User: The target is UPF0102 protein CUZ56_02956 from Burkholderiales.

Target sequence: MFWHRAAKGSGACAEDAALRYLKKQNMSLLARNFQPAGRGMADLDLVMQERDGTVVFVEVRLRTHTGFGGAGESISAQKQRRLIQAARYFLMRYRTVPAARFDVVAFEDEALAQPLWLRSAFEVRDNG

Starting minibinder: DFATPEEFAKRLEAMTGLKVIKILENPDADEDDPAPFYLIVEDDDGNRFNVYPDESLDDLRRLR

Here is the predicted structure of the unmutated complex.
């Protein structure tokens, strides 16, 4: 067996913190770093599920330097379209499509102490 | 105590049907996230995602 050393940046640490936080909120993990096959789709940071079966796609944001706005600033329309496409693709695996939404978990600094959880940051529905 | 990467990969493939593409060292393992490795896995459609050895394989089975 051989091992490849992978780079793990501060974004991956924020994902770990977000995952731990969301599990404490009674959500379960369905997929982590889901990389859809094909083009035009963004990778999904965390795919979570609520106890009622709702699938929650979570974008994790970390503010690492001083800039405009905080880590909770809205995701660009272009990124949203790619994320929505990936989410709709993920949901095709279900015979009956569950309720679904996009959330954002944001951290204002690398200490990762205080997540900001923005529920329903944008819709999964096909609204372009 | 974690299974070896090969043991975990075999169990994952058997329980989920996912194919293990790579085994990677987790250099950021710590007391809060002690997993020493992770896998990149691929489903039948060619999608990839990461799996850590402390994750529930029952939850991963729901993707099937």
């Amino acid at each position: 067996m051989f091992w490849h050393r992978a780079a793990k940046g501060s974004g991956a640490c924020a994902e770990d913190a977000a995952l731990r936080y969301l599990k404490k909120q009674n959500m379960s993990l369905l997929a982590r770093n889901f990389q859809p096959a094909g083009r035009g789709m963004a990778d999904l940071d965390l795919v979570m599920q609520e106890r009622d079966g709702t699938v929650v796609f979570v974008e994790v944001r970390l503010r690492t330097h001083t800039g405009f706005g905080g880590a909770g600033e809205s995701i660009s329309a272009q990124k949203q379209r790619r994320l929505i496409q990936a989410a709709r693709y993920f949901l095709m695996r279900y015979r009956t499509v569950p309720a679904a939404r996009f959330d954002v978990v944001a951290f204002e600094d690398e200490a990762l102490a205080q997540p900001l959880w923005l529920r329903s940051a944008f819709e999964v529905r096909d609204n372009g | 105590d974690f299974a070896t990467p090969e043991e975990f990969a075999k169990r994952l493939e058997a329980m989920t049907g996912l194919k293990v593409i790579k085994i990677l060292e987790n250099p950021d393992a710590d007391e809060d996230d002690p997993a020493p490795f992770y896998l990149i896995v691929e489903d039948d459609d060619g999608n990839r995602f990461n799996v850590y050895p402390d994750e529930s394989l029952d939850d991963l089975r729901r993707l099937r």

Model: All structures and binding outcomes discussed here are computed predictions, not measurements.

User: What does p.Asn50Glu do to the starting binder?

Model: The binder's Asn50, in the third strand, makes a backbone-to-backbone hydrogen bond with the target's Arg32, and both touches and hydrogen-bonds to its Asn33. The mutant comes out behind in the prediction. It has no reliable bound arrangement, so contacts cannot explain why. The starting design remains the template, the best so far, on which each trial builds.

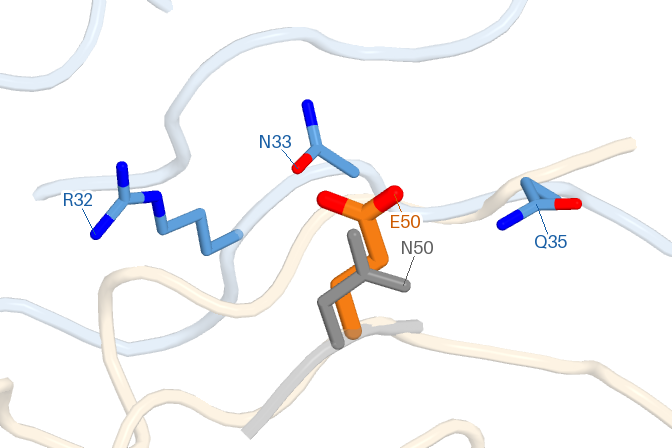
The p.Asn50Glu variant is overlaid on the template's pose, with the old side chain gray, the new one orange, and target Arg32, Asn33 and Gln35 blue. Dashes in these pictures mark polar contacts in a single prediction; the text counts only contacts that most of the models share.

User: What about p.Asn26Arg?

Model: Asn26 lies in a binder loop with no consistent target contact. Arginine comes out behind, and the binder's placement becomes uncertain. Added positive charge may be unwelcome near a surface rich in lysine and arginine.

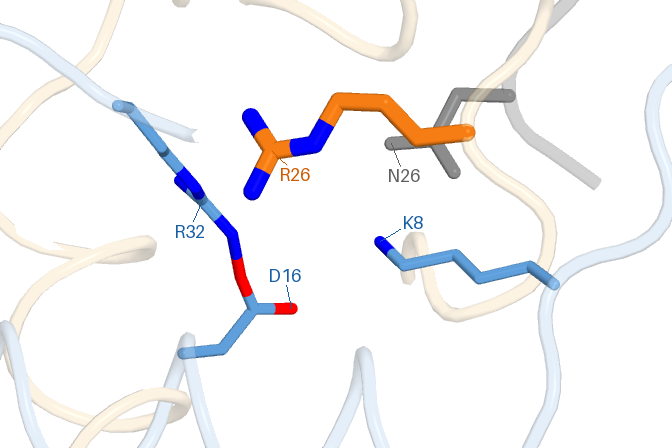
The p.Asn26Arg variant is overlaid on the template's pose, with target Lys8, Asp16 and Arg32.

User: How does p.Ile21Leu + p.Glu25Pro + p.Asn47Asp fare?

Model: Ile21 and Glu25, in the binder's first strand, make no lasting target contact. Its third-strand Asn47 rests against target Phe34, Pro36 and Tyr89, hydrogen-bonding to Tyr89 and the Ala37 backbone. The prediction puts the combination behind, without a dependable complex. Proline can disrupt a strand, but this trial cannot single out any one mutation.

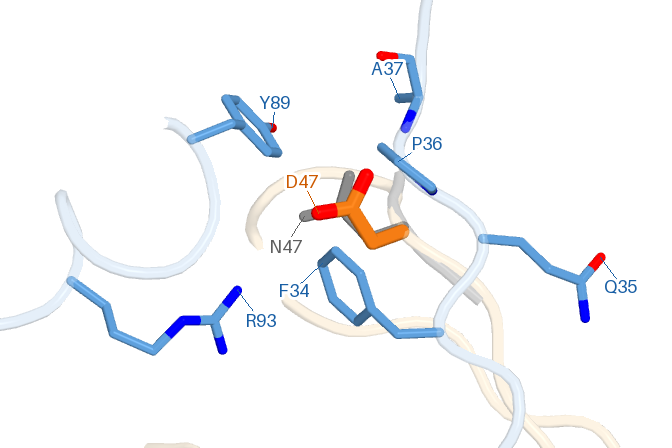
The p.Asn47Asp mutation is overlaid on the template's pose, with target Phe34, Gln35, Pro36, Ala37, Tyr89 and Arg93.

User: And p.Asp45Lys?

Model: The binder's loop residue Asp45 only grazes target Ala37 and Tyr89. Lysine comes out behind, with no clear docking position. The charge reversal might bring repulsion from the target's Arg93.

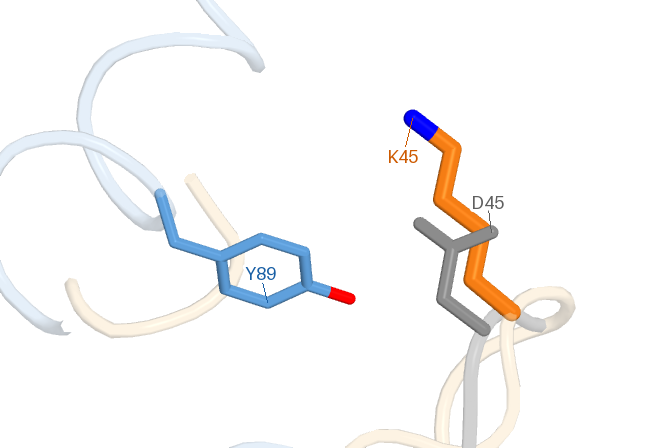
The p.Asp45Lys variant is overlaid on the template's pose, with target Tyr89.

User: What happens with p.Tyr38Phe?

Model: Tyr38, in the binder's second strand, has no regular partner on the target. Removing its hydroxyl leaves the design behind in the prediction and its placement unresolved. The contacts offer no explanation.

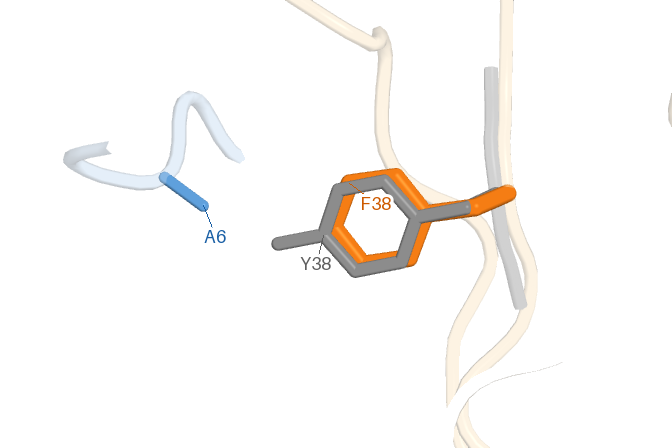
The p.Tyr38Phe variant is overlaid on the template's pose, with target Ala6.

User: How about p.Leu24Glu?

Model: Leu24 sits in the binder's first strand without persistently touching the target. The mutant comes out about level, so the template keeps leucine. Glutamate finds no steady partner either, which probably explains the indifference.

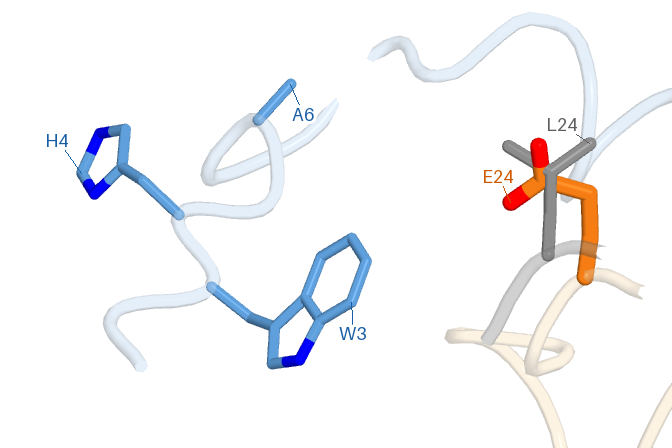
The p.Leu24Glu mutation is shown with target Trp3, His4 and Ala6.

User: What does p.Asp33Leu + p.Phe49Leu + p.Glu55Gln do?

Model: The binder's loop residue Asp33 sits near the target's Asp16, another negative charge. Its third-strand Phe49 leans on target Phe34, while its loop residue Glu55 touches target Leu29 and forms a salt bridge with Arg32. This combination comes out far ahead in the prediction and becomes the template.

The binder shifts position. Its Leu33 now nestles against Asp16, Leu19 and Arg20 on a target helix, its Leu49 meets target Ala31 and Phe34, and its Gln55 stays against target Leu29 without the salt bridge. New salt bridges join binder Asp30, Asp32 and Asp54 to target Arg20, Lys24 and Lys23, respectively. Trading charge repulsion for nonpolar packing plausibly lets the loop settle against the helix, though the credit belongs to the three mutations together.

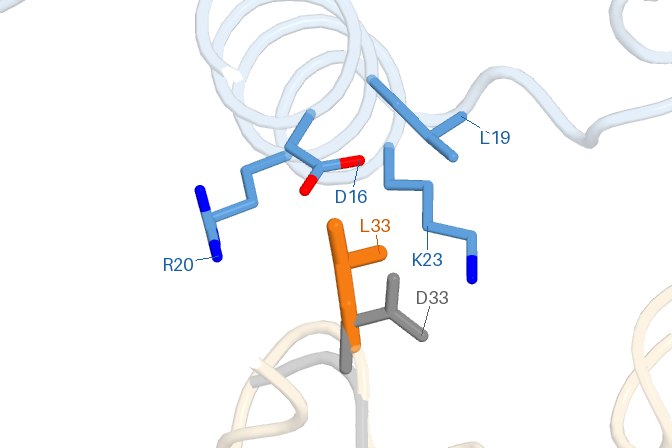
The p.Asp33Leu mutation is shown with target Asp16, Leu19, Arg20 and Lys23, with the old binder overlaid on the new pose.

User: What follows from p.Leu33Phe?

Model: The binder's Leu33 lies against target Asp16, Leu19 and Arg20. Phenylalanine comes out far behind. It still touches the first two but loses Arg20. The salt bridges to target Lys23 and Lys24 disappear, as does the contact of binder Leu49 with target Phe34, although binder Leu63 gains a backbone hydrogen bond to target Arg93. The bulky, rigid ring probably fits the helix poorly and unsettles neighbouring contacts.

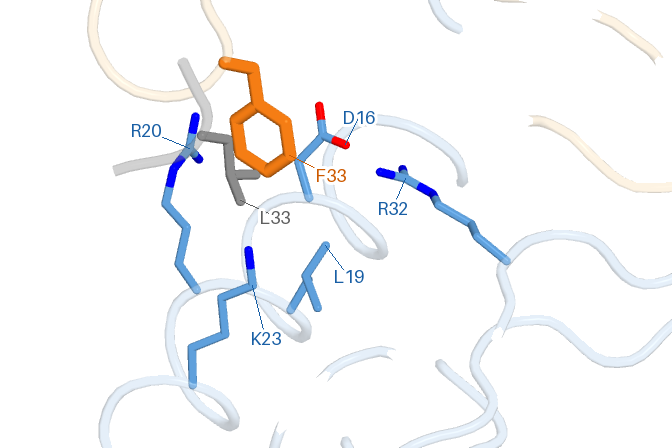
The p.Leu33Phe mutation is shown with target Asp16, Leu19, Arg20, Lys23 and Arg32.

User: And p.Asp45Leu?

Model: Binder Asp45 still just brushes target Ala37 and Tyr89. The prediction is essentially a tie, and the template is unchanged. Leucine only skims Ala37. The negative charge thus seems dispensable, suggesting that lysine's trouble here comes from its positive charge.

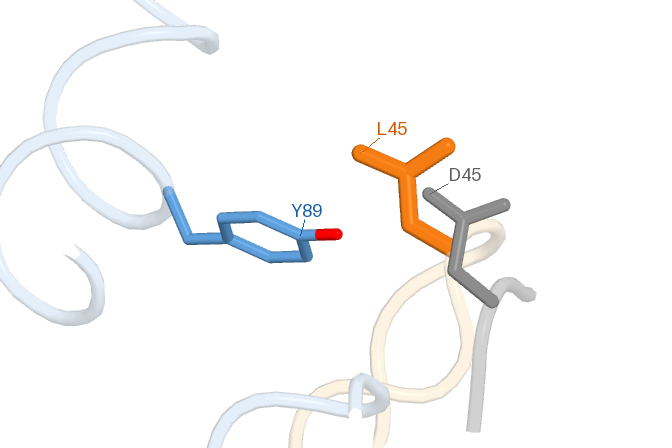
The p.Asp45Leu mutation is shown with target Tyr89.

User: How does p.Asn47Asp do on this template?

Model: Binder Asn47 contacts target Phe34, Pro36 and Tyr89, with hydrogen bonds to Tyr89 and the Ala37 backbone. Aspartate comes out ahead and is carried forward. Nearly identical in shape, it preserves all those contacts and adds a salt bridge to target Arg93, the likely source of the gain. The earlier setback involving this mutation may therefore reflect its companion mutations or the older template.

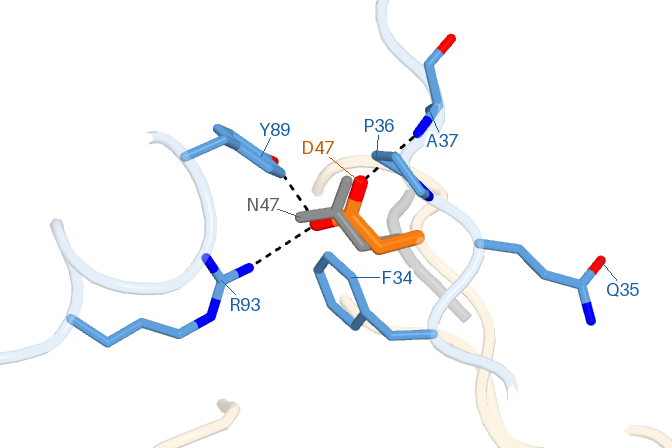
The p.Asn47Asp mutation is shown with target Phe34, Gln35, Pro36, Ala37, Tyr89 and Arg93.

User: What about p.Tyr52Glu?

Model: Tyr52, in a binder loop, lies against the target's Arg32 and hydrogen-bonds to it. Glutamate lands far behind in the prediction, with no trustworthy bound structure. Although an acid could pair with arginine, it is shorter and lacks the ring's broad face, which may be what this contact depends on.

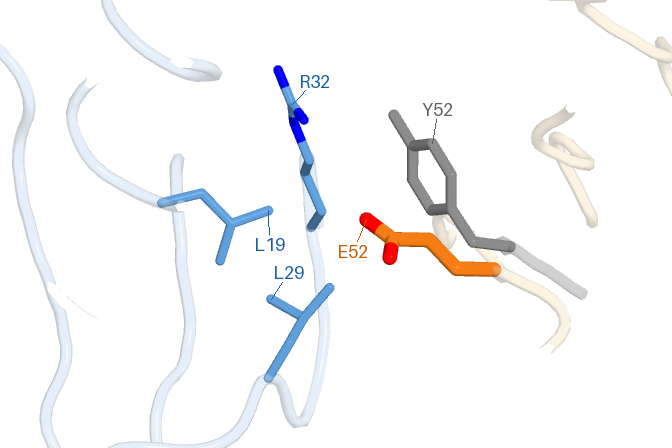
The p.Tyr52Glu variant is overlaid on the template's pose, with target Leu19, Leu29 and Arg32.

User: What is the result of p.Leu33Arg?

Model: Binder Leu33 covers target Asp16, Leu19 and Arg20. With arginine the design comes out far behind and cannot be placed reliably. Any attraction to target Asp16 may be outweighed by repulsion from Arg20 and Lys23. Taken with aspartate and phenylalanine, this suggests a site suited to a medium-sized nonpolar side chain.

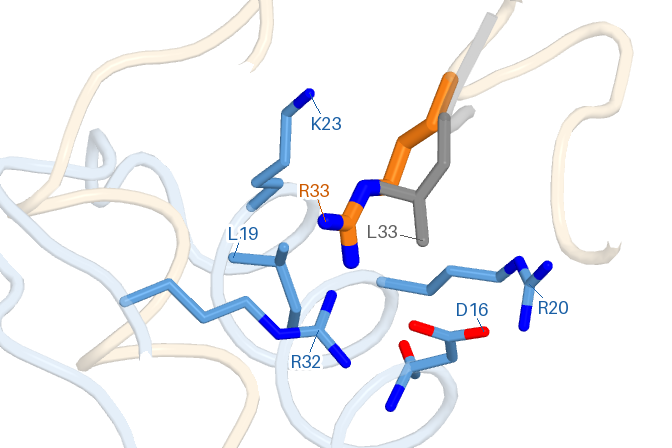
The p.Leu33Arg variant is overlaid on the template's pose, with target Asp16, Leu19, Arg20, Lys23 and Arg32.

User: How does p.Asn50Glu do on this template?

Model: Here binder Asn50 makes only its backbone hydrogen bond with target Arg32. The mutation comes out ahead in the prediction and joins the template. Glu50 retains that bond, rests against target Arg32 and Asn33, and adds a salt bridge to the former and a hydrogen bond to the latter. Binder Leu33 also reaches target Lys23.

The same mutation falls behind on the starting design, where asparagine already engages target Asn33. With the binder shifted, the longer, charged side chain may be better positioned, so a mutation's value can depend on its background.

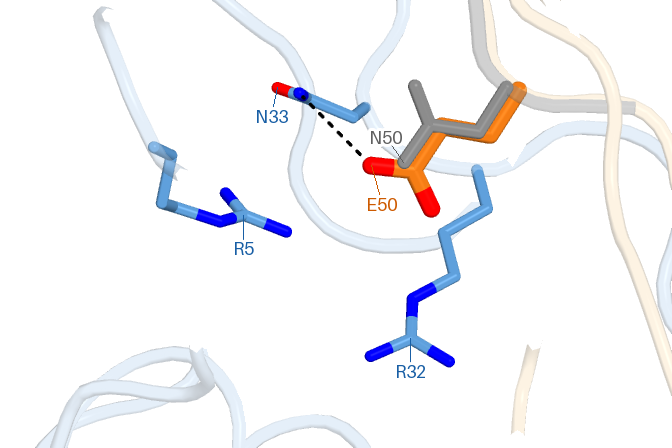
The p.Asn50Glu mutation is shown with target Arg5, Arg32 and Asn33.

User: What happens with p.Asn26Gln + p.Gln55Phe + p.Arg62Leu?

Model: Binder Asn26 now grazes target Lys8. The binder's Gln55 touches target Leu29 and hydrogen-bonds to the backbone of Leu29 and Leu30, while its Arg62, in the second helix, lies against target Arg93 and Tyr94. The trio comes out far behind.

Gln26 has no stable contact, Phe55 touches both target leucines but loses the hydrogen bonds, and Leu62 keeps only target Tyr94. Leaving target backbone groups without their partner could be costly, but the three effects cannot be separated.

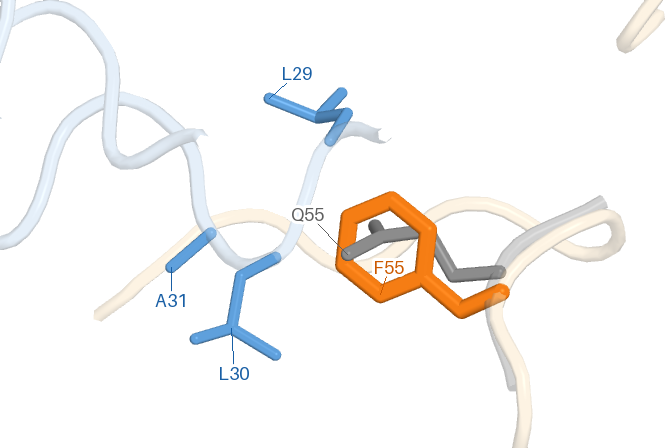
The p.Gln55Phe mutation is shown with target Leu29, Leu30 and Ala31.

User: How does p.Asp45Lys do on this template?

Model: Binder Asp45 remains at the fringe, lightly touching target Ala37 and Tyr89. The prediction places lysine far behind, with no settled complex. A positive charge might interfere where binder Asp47 pairs with target Arg93, a problem that neutral leucine would avoid.

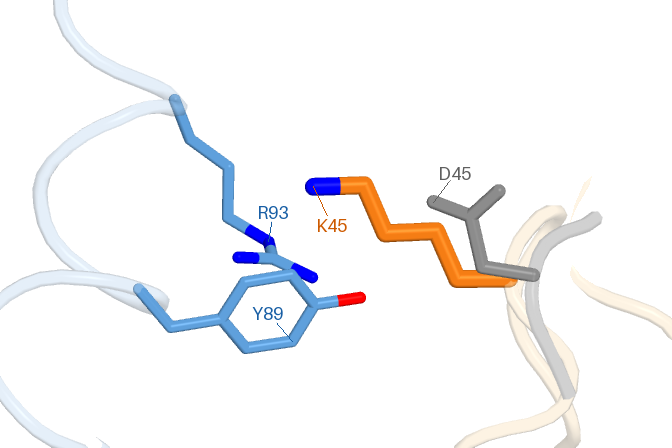
The p.Asp45Lys variant is overlaid on the template's pose, with target Tyr89 and Arg93.

User: And p.Asn26Arg on this template?

Model: Binder Asn26 has only its glancing contact with target Lys8. Arginine comes out far behind, again leaving the binding position uncertain. Repulsion from Lys8 is possible. So is a need for asparagine in shaping the loop, since the combination containing neutral glutamine also falls behind.

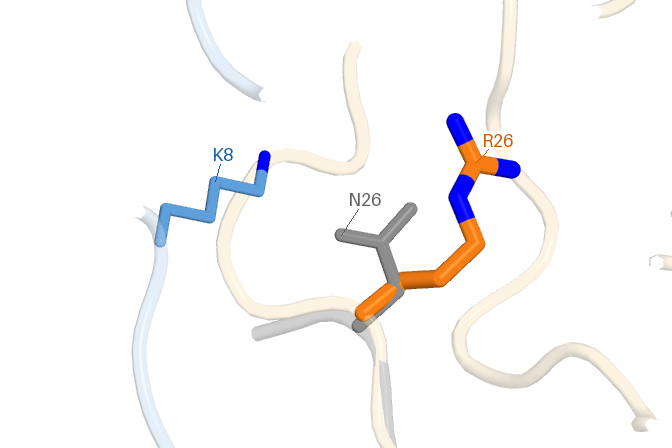
The p.Asn26Arg variant is overlaid on the template's pose, with target Lys8.

User: Which design is best overall, and what does this target want from a binder?

Model: The best carries p.Asp33Leu + p.Asn47Asp + p.Phe49Leu + p.Asn50Glu + p.Glu55Gln. It comes out far ahead of the start, with a confidently predicted interface.

Final sequence: DFATPEEFAKRLEAMTGLKVIKILENPDADEDLPAPFYLIVEDDDGDRLEVYPDQSLDDLRRLR

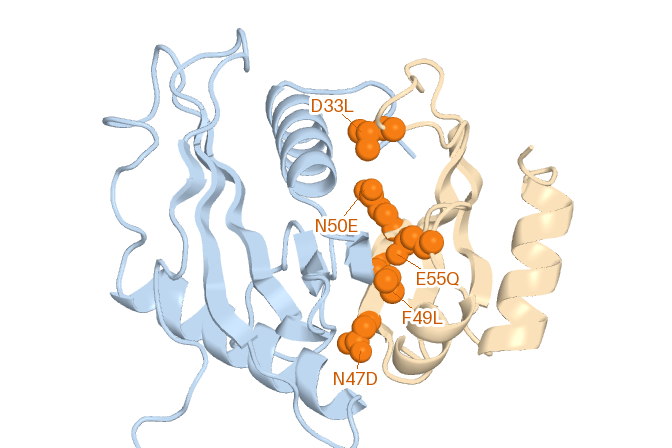
The whole final complex is shown with the target pale blue, the binder pale orange, and side chains that differ from the start as orange spheres.

The predictions favor a binder strand that pairs with the target's backbone, through binder Arg48 to target Gln35 and binder Glu50 to target Arg32. Along that strand they favor a short acid at 47 for target Arg93 and, in the shifted arrangement, a longer acid at 50 for target Arg32. Binder Tyr52 also engages that arginine and is best kept.

Against the target helix, they favor leucine at binder position 33, with acids at 30, 32 and 54 facing target Arg20, Lys24 and Lys23. Binder Leu49 supplies nonpolar contact with target Ala31 and Phe34, and binder Gln55 hydrogen-bonds to the target backbone, though neither is tested alone.

The predictions disfavor positive charge at binder positions 26, 33 and 45, phenylalanine at 33 or 38, and glutamate at 52. Overall, they favor acids placed where they can reach this target's basic side chains without giving up close packing.